User: Which surface of the target does the binder cover? The target is an alphaproteobacterial tRNA (cytidine(34)-2'-O)-methyltransferase, and the binder is a nanobody, numbered sequentially rather than by an antibody scheme.

Target: MVGSLIMRIALFQPGIPQNVGACIRLTACFGLGLDVIEPCSFPLNDKSLKRAALDYGSLSHLTRHDSWETFLKAPERVDGRLLLFTTKGATPFHRFSFEPGDTLLFGNESRGAPEEVHAAAHGRIVIPIRPEARSMNLATTAAMALGEALRQTGGFPEAG

Starting binder: QVQLQESGGGLVQAGGSLRLSCAVSGITVSNAVLYWYRQAPGKQRELVAIILKSDSTIYADSAKGRFTISRDNTKNTVYLQMDNLKPEDTAVYYCNATHEPKKYWGQGTQVTVSS

Co-folded model of the target and the binder:
């Protein structure tokens, strides 16, 4: 069977439930997959996640992975690329060539991504911001990244 | 032009060993994430082993303790040493290299383990 490659967002050990909730809504709006990689500092049960997503209906597109290793072993890793958003050794996102099966991976809000995550990445991408600025919010960063990736891949839903 | 060519497959009796090779041209294996996958008839392609850019390795449960992934940067080649082979290891084995930012697949090599 020809598997349908869909774009995914992956969150590495996110620490803030509201960011996860925003990403649940974001990925649902575009028919994409969402991966959340544990451990997290808050429970990933359905009630907590639905509250964080402002009672958005379905969580069927969300996959919870017990560990980084479990995520790397997942079937979705077979065909899709794993693209880490980071400031370290990265290509600006507007100059990077995205593909439909890409997984856009974001590190923890405070700690970022550890070396073991960098070692597995198939690409490193940055959203350029002014040098004096701090970082952007995780969900905002994910939305900007997804916007550019969908623009390049023709992945926006048809209007209406 | 990037090419990956697997070799070393064949027929072997249960309990035997094989070493698969994947010759890589067009990219260097030293800066790639390298994989072995396999696909048995009627089944989905499944992970066997990963070697990360850091040389850390990850194995599927079915391969752990019996298979070893490695690379030789001077020969630009990826290996899978398979020991204590079982009939359920029968499959086409594929190497995969992801060299930032692209993924590349080989054509596969058949491994058949007879009981």
């Amino acid at each position: 069977m020809v598997g349908s490659l869909i774009m995914r967002i992956a969150l590495f050990q996110p620490g803030i439930p509201q960011n996860v909730g925003a990403c649940i809504r974001l990925t649902a709006c575009f028919g994409l997959g969402l991966d959340v990689i544990e451990p997290c500092s808050f429970p990933l049960n359905d009630k907590s996640l639905k509250r964080a997503a402002l009672d958005y209906g379905s969580l069927s597109h969300l996959t919870r992975h017990d560990s980084w290793e479990t995520f790397l072993k997942a079937p979705e890793r077979v065909d899709g690329r794993l693209l880490l958003f980071t400031t370290k050794g990265a290509t600006p996102f507007h100059r990077f060539s995205f593909e439909p099966g890409d997984t856009l991976l974001f590190g923890n809000e405070s700690r970022g991504a550890p070396e073991e995550v960098h070692a597995a990445a198939h690409g490193r991408i940055v959203i350029p911001i002014r040098p004096e600025a701090r970082s952007m919010n995780l969900a905002t960063t994910a939305a900007m990244a997804l916007g550019e990736a969908l623009r390049q891949t023709g992945g926006f839903p048809e209007a209406g | 032009q990037v090419q990956l060519q697997e070799s070393g497959g064949g027929l072997v009796q249960a309990g035997g060993s094989l070493r698969l090779s994947c010759a890589v041209s067009g990219i260097t294996v030293s800066n790639a994430v390298l994989y072995w996958y396999r696909q048995a008839p009627g089944k989905q392609r499944e992970l066997v082993a990963i070697i990360l850019k850091s040389d850390s390795t990850i194995y599927a449960d079915s391969a752990k303790g019996r298979f070893t992934i490695s690379r030789d940067n001077t020969k630009n080649t990826v290996y899978l040493q398979m020991d204590n082979l079982k009939p359920e290891d029968t499959a086409v084995y594929y190497c995969n290299a992801t060299h930032e930012p692209k993924k590349y697949w080989g054509q596969g090599t058949q491994v058949t383990v007879s009981s």

Reply: It covers helical stretches around the target's Lys73, Val78 and Ala119, and loops bearing Arg81, Phe96 and His122. All structures and outcomes here are computed predictions, untested by experiment.

User: What's the predicted binding verdict on Y35F/L52F/K103G? The binder's Tyr35 hydrogen-bonds to target His122, Leu52 rests on target Ala119 and Ala120, and Lys103 meets target Asp79 and Arg81.

Reply: Unfavorable: much weaker predicted binding, with no reliable pose. Losing the tyrosine hydroxyl, adding bulk at 52 or removing the lysine side chain could each contribute.

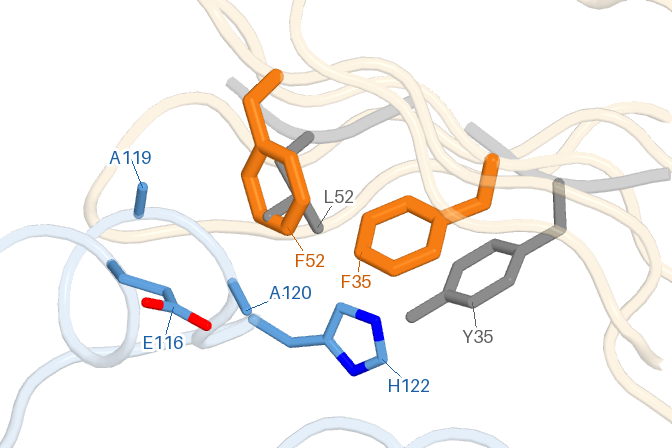
L52F and Y35F near target Ala119, Ala120 and His122, with old side chains gray, new ones orange and target residues blue. Only one of the repeated predictions is pictured each time, with dashes for its possible hydrogen bonds; only those that persist from model to model count as bonds in the text.

User: Could L52W/E100H give a tighter predicted hold? Besides replacing Leu52, it changes CDR3's Glu100, which touches target His122 and Gly123 and hydrogen-bonds to Arg124's backbone.

Reply: No, a far looser predicted hold, without a dependable placement. Tryptophan may be too large to lie against the target's alanines.

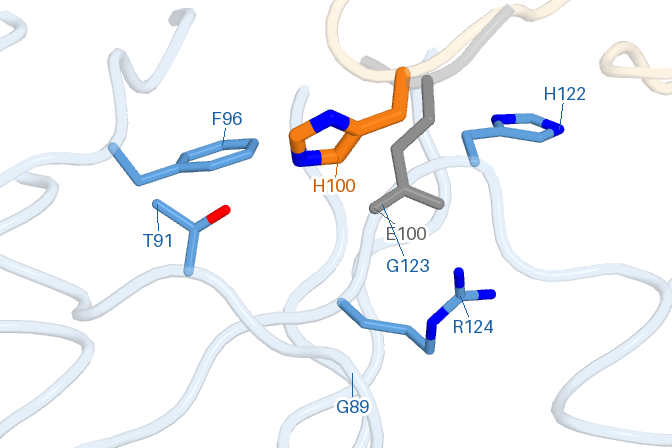
E100H overlaid on the baseline pose, near target His122, Gly123 and Arg124.

User: Is L52Y/K53R/Y59R expected to strengthen binding? All lie in CDR2: Lys53 bonds to the backbone of target Ala119 and Ala121, near Arg124, and Tyr59's backbone bonds to target Lys73.

Reply: No, it is predicted to weaken it greatly, and the docking is uncertain. Position 52 again gets a ring, while both arginines put positive charge near basic target residues.

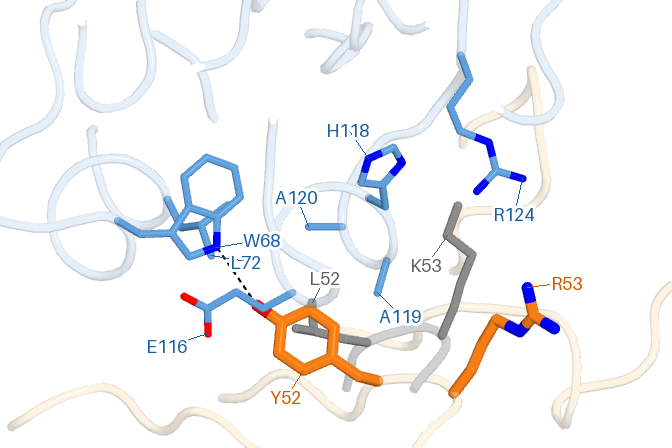
L52Y and K53R near target Ala119, Ala120 and Arg124.

User: Assuming V33L/I50W/Y59Q were built, would it beat the baseline, still the starting design? Alongside Tyr59, it replaces CDR1's Val33, against target Ala120 and His122, and Ile50, which grazes target Leu72.

Reply: Probably not; it is predicted to fall far short, with no convincing pose. Tryptophan might overfill the space beside Leu72, though its effect isn't isolated.

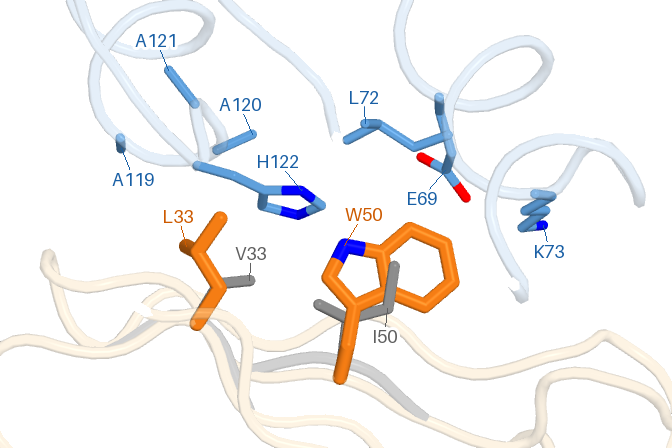
V33L and I50W overlaid on the baseline pose, near target Leu72, Ala120 and His122.

User: Is I50L/T98S predicted to bind more tightly than the baseline? Ile50 only brushes target Leu72, and CDR3's Thr98 leans on target His122.

Reply: No, much less tightly in the model. Leu50 still brushes Leu72, and Ser98 adds a hydrogen bond to His122. However, binder Val33 loses His122, and binder Lys53 loses its backbone bond to Ala119. Those losses may outweigh the new bonds here and elsewhere.

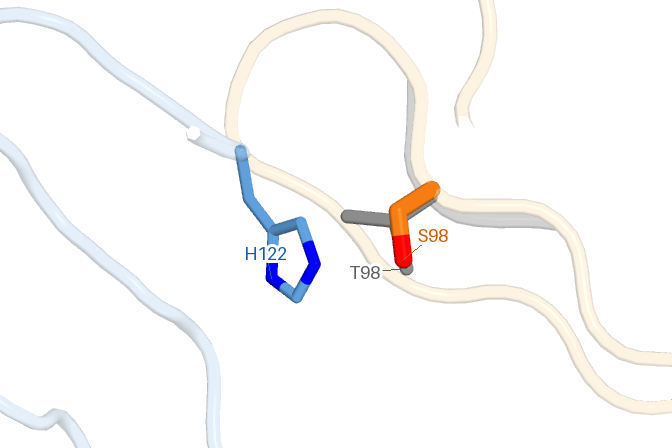
T98S beside target His122.

User: What's the verdict on A32S/V33L/K53L? Ala32 has no steady contact, Val33 touches target Ala120 and His122, and Lys53 bonds to target Ala119 and Ala121, near Arg124.

Reply: Favorable: stronger predicted binding, making this the baseline. Ser32 stays clear of the target, and Leu33 keeps valine's partners. Leu53 gives up the Ala121 bond but retains its packing and backbone bond with Ala119. Relieving repulsion from Arg124 plausibly helps, as may fuller packing at 33.

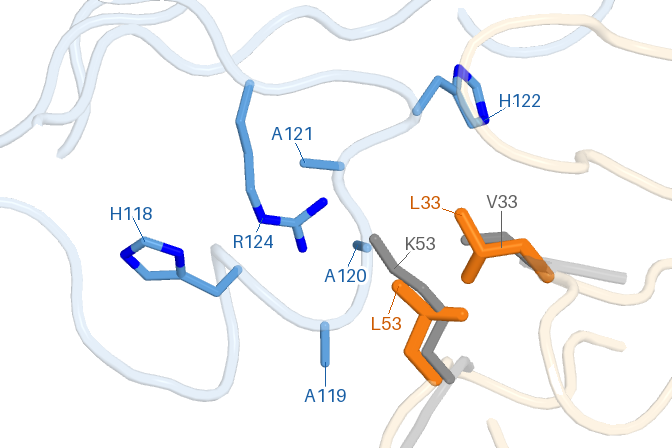
K53L and V33L near target Ala119, Ala120, His122 and Arg124.

User: Could L33V/L53G/Y59R tighten the modelled hold? Leu33 covers target Ala120 and His122, Leu53 meets target Ala119, and Tyr59 lies by target Lys73.

Reply: No, the predicted hold is far looser, with no settled pose. Smaller residues at 33 and 53 probably sacrifice packing, and glycine may loosen CDR2.

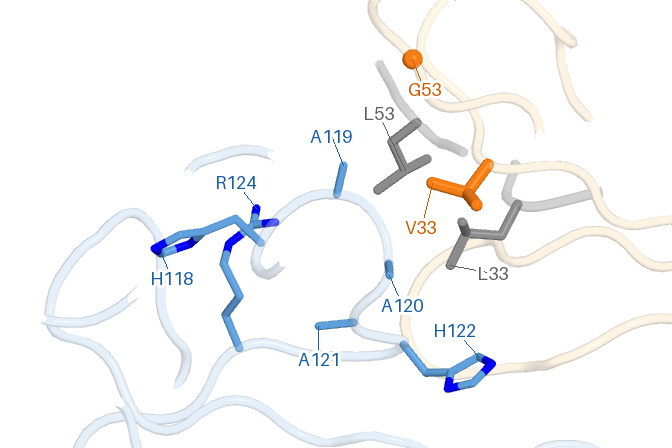
L33V and L53G near target Ala119, Ala120 and His122.

User: Is L33I/I58K/K103Y expected to strengthen binding? Besides Leu33, it replaces Ile58, against target Glu69 and Lys73, and Lys103, now bonding to the backbone of target Arg77, Val78 and Gly80.

Reply: No, it is predicted to weaken it sharply, and no trustworthy complex emerges. Tyrosine is unlikely to reproduce lysine's several backbone bonds, and Lys58 could repel Lys73.

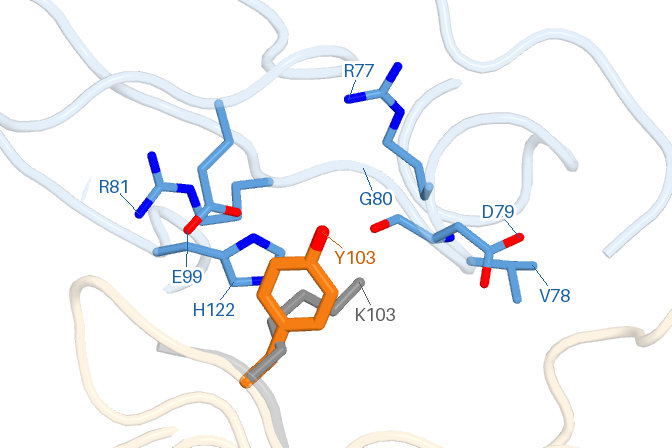
K103Y overlaid on the baseline pose, near target Arg77, Val78 and Gly80.

User: If built, would L33I/L52E beat the baseline? Both leucines touch target Ala120, with Leu33 also reaching His122 and Leu52 reaching Ala119.

Reply: Probably not; it is expected to fall well short. The modelled binder relocates: Ile33 meets target Ile16, Glu109 and Ser110, while Glu52 bonds to target Asn19 and Asn137. A carboxylate presumably suits the original alanine patch poorly.

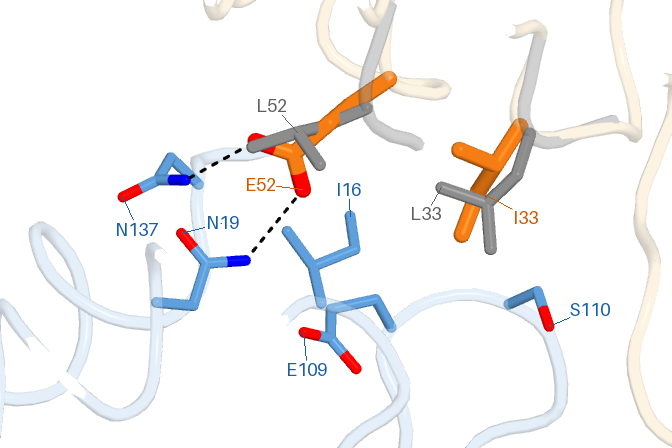
L52E and L33I, with the baseline binder overlaid on the variant's pose, near target Ile16, Asn19, Glu109 and Asn137.

User: Is L53K/T98R/P101S predicted to bind more tightly? Leu53 touches target Ala119 and Thr98 target His122, while CDR3's Pro101 rests on target Phe96 and bonds through its backbone to Arg81.

Reply: No, far less tightly by prediction, and its position is unresolved. Lysine likely restores the repulsion from target Arg124, and arginine may crowd His122.

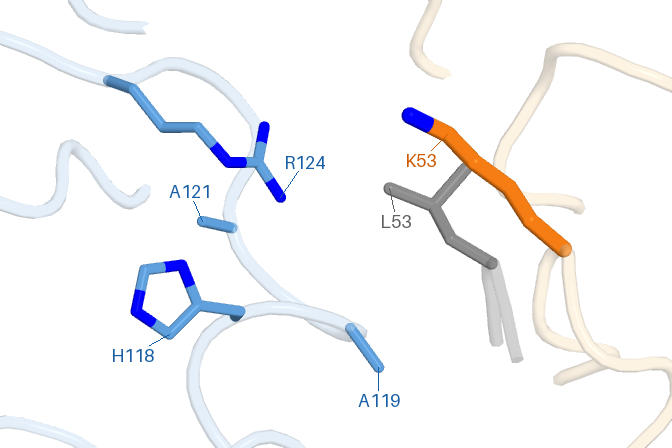
L53K overlaid on the baseline pose, near target Ala119, Ala121 and Arg124.

User: What's the verdict on L33V/L53Y/T98R? Leu33 and Thr98 both contact target His122, and Leu53 lies on target Ala119.

Reply: Unfavorable: much weaker expected binding, with no credible docking. Shrinking one neighbor of His122 while enlarging another could spoil the fit, as could the ring at 53.

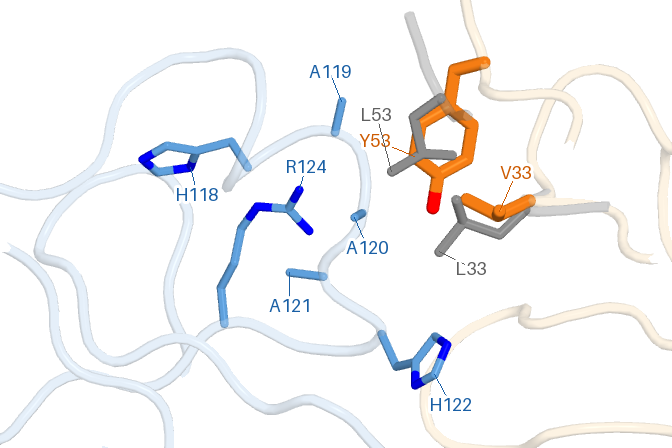
L53Y and L33V overlaid on the baseline pose, near target Ala119, Ala120 and His122.

User: Could L53F/T98D give a tighter computed hold? The outgoing residues pack against target Ala119 and His122, respectively.

Reply: No, a much looser one is predicted, without a firm pose. Phenylalanine is nonpolar like leucine but may have the wrong shape, and partly burying aspartate could be costly.

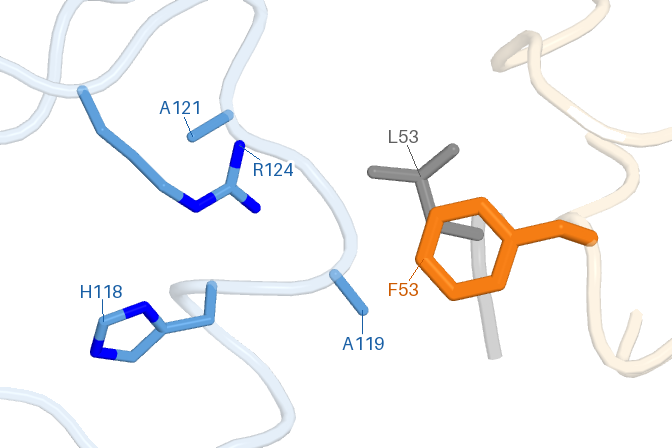
L53F overlaid on the baseline pose, near target Ala119, Ala121 and Arg124.

User: Is S54D/P101A expected to strengthen binding? CDR2's Ser54 skims target Ala119, and Pro101 contacts target Arg81 and Phe96.

Reply: Yes, that is the prediction, and it becomes the baseline. Asp54 settles against Ala119. Ala101 keeps proline's contacts and adds a backbone-to-backbone hydrogen bond with target His122, plausibly because alanine has the amide hydrogen that proline lacks. Binder Glu100 largely loses its contacts, apparently an affordable trade. Either substitution could drive the gain.

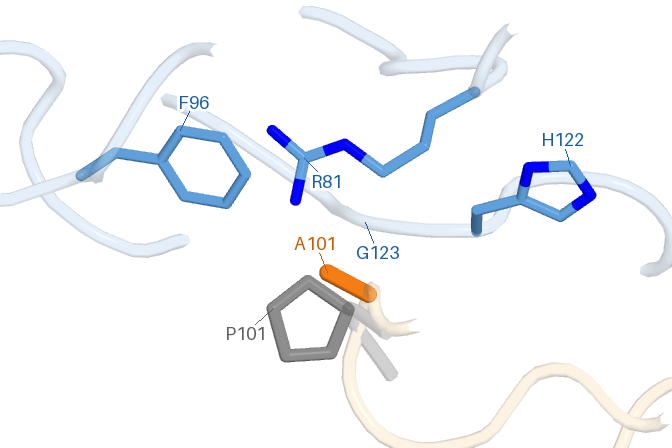
P101A among target Arg81, Phe96, His122 and Gly123.

User: Assuming L33F/D54E/A101E were built, would it beat that baseline? Leu33 touches target Ala120 and His122, Asp54 target Ala119, and Ala101 target Arg81, Phe96 and His122.

Reply: Probably not; it is predicted to trail badly. Phe33 spreads across target Ala119 through His122, but Glu54 scarcely reaches Ala119 and binder Leu52 loses it. Glu101 lacks the His122 backbone bond. The larger side chains may push the binder out of its close fit.

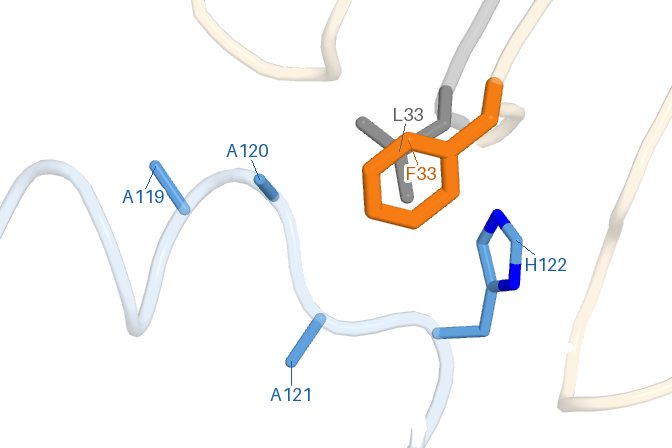
L33F against target Ala119, Ala120, Ala121 and His122.

User: Is Y35L/I58L/A101L predicted to bind more tightly? Tyr35 and Ala101 hydrogen-bond to target His122, and Ile58 now touches target Glu69, Leu72 and Lys73.

Reply: No, much less tightly in the prediction, which yields no reliable arrangement. Leu35 cannot supply the hydroxyl's bond, and Leu101 may be too bulky beside target Phe96.

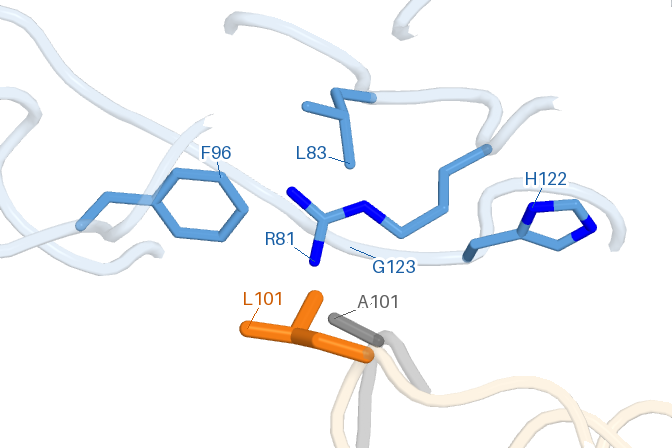
A101L near target Arg81, Phe96 and His122.

User: What's the verdict on T57L/E100D/K103R? CDR2's Thr57 has no steady contact, Glu100 grazes target His122, and Lys103 currently rests on target Asp79 and Gly80.

Reply: Favorable: stronger predicted binding, so all three join the baseline. Leu57 and Asp100 remain peripheral, while Arg103 bonds to the backbone of target Val78 and Gly80 and packs against Arg81 and His122. Its guanidinium group can span several carbonyls, making it the likeliest contributor, though it isn't tested alone.

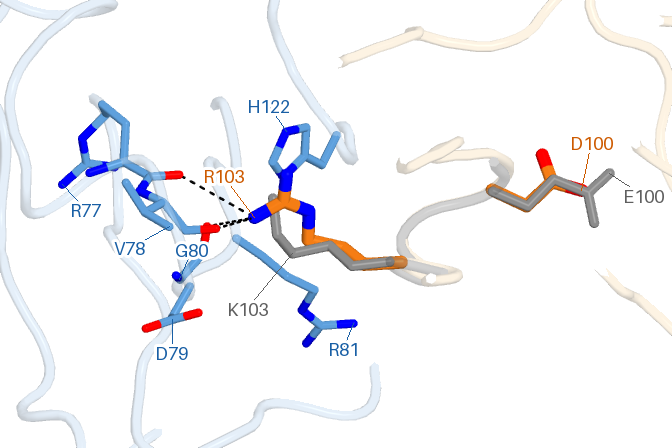
K103R and E100D near target Val78, Gly80, Arg81 and His122.

User: Could Y35S/D54H/R103N tighten the modelled hold? Tyr35 bonds to target His122, Asp54 touches target Ala119, and Arg103 bonds to target Val78 and Gly80.

Reply: No, the predicted hold is far looser. His54 touches target Glu115 and Ala119, but Ser35 has no steady contact and Asn103 only brushes target Arg81 and His122. Both seem too short to make their predecessors' hydrogen bonds.

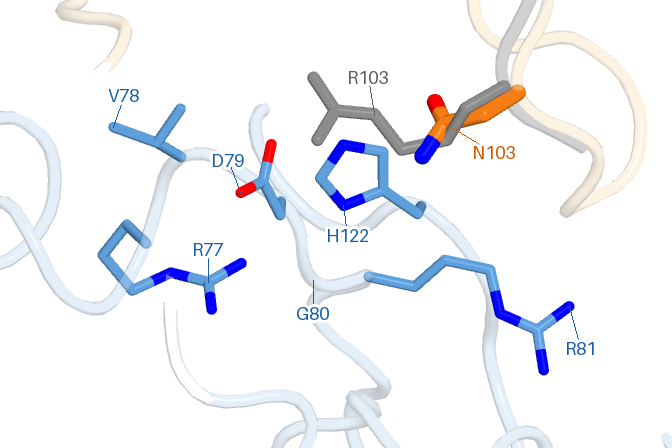
R103N near target Val78, Gly80, Arg81 and His122.

User: Which design comes out best overall?

Reply: The one carrying A32S/V33L/K53L/S54D/T57L/E100D/P101A/K103R. It is predicted to bind far better than the start, with a confidently modelled interface.

Final binder: QVQLQESGGGLVQAGGSLRLSCAVSGITVSNSLLYWYRQAPGKQRELVAIILLDDSLIYADSAKGRFTISRDNTKNTVYLQMDNLKPEDTAVYYCNATHDAKRYWGQGTQVTVSS

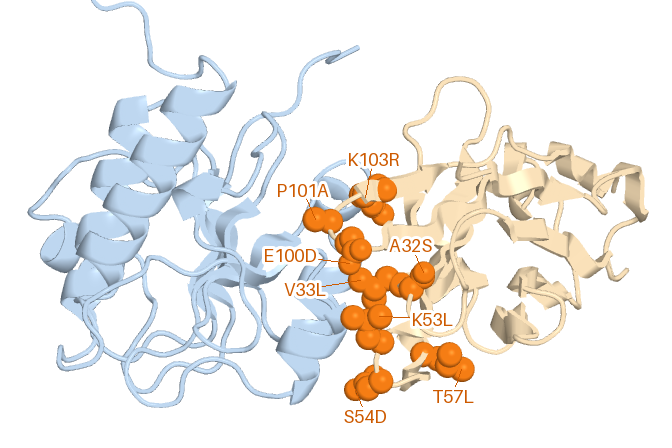
The final complex, with the target pale blue, the binder pale orange and side chains differing from the start as orange spheres.

User: What does this target want from a binder?

Reply: The predictions favor close packing around the target's Ala119, Ala120 and His122. That means leucines at binder positions 33, 52 and 53, with Asp54 alongside, and Tyr35 and Thr98 meeting His122. In CDR3, they favor a small residue with a free backbone amide at 101, as in alanine, and a long hydrogen-bond donor such as arginine at 103, reaching the backbone of target Val78 and Gly80.

At the other edge, binder Tyr37 and Arg45 cover target Val78, while binder Leu47, Ile58 and Asp61 surround target Lys73, the aspartate forming a salt bridge.

The predictions argue against aromatic rings at 33, 52 and 53, charge at 52 or 98, positive charge at 53, bulk at 101, and shortening 35 or 103. Every variant combines substitutions, so these preferences are inferences.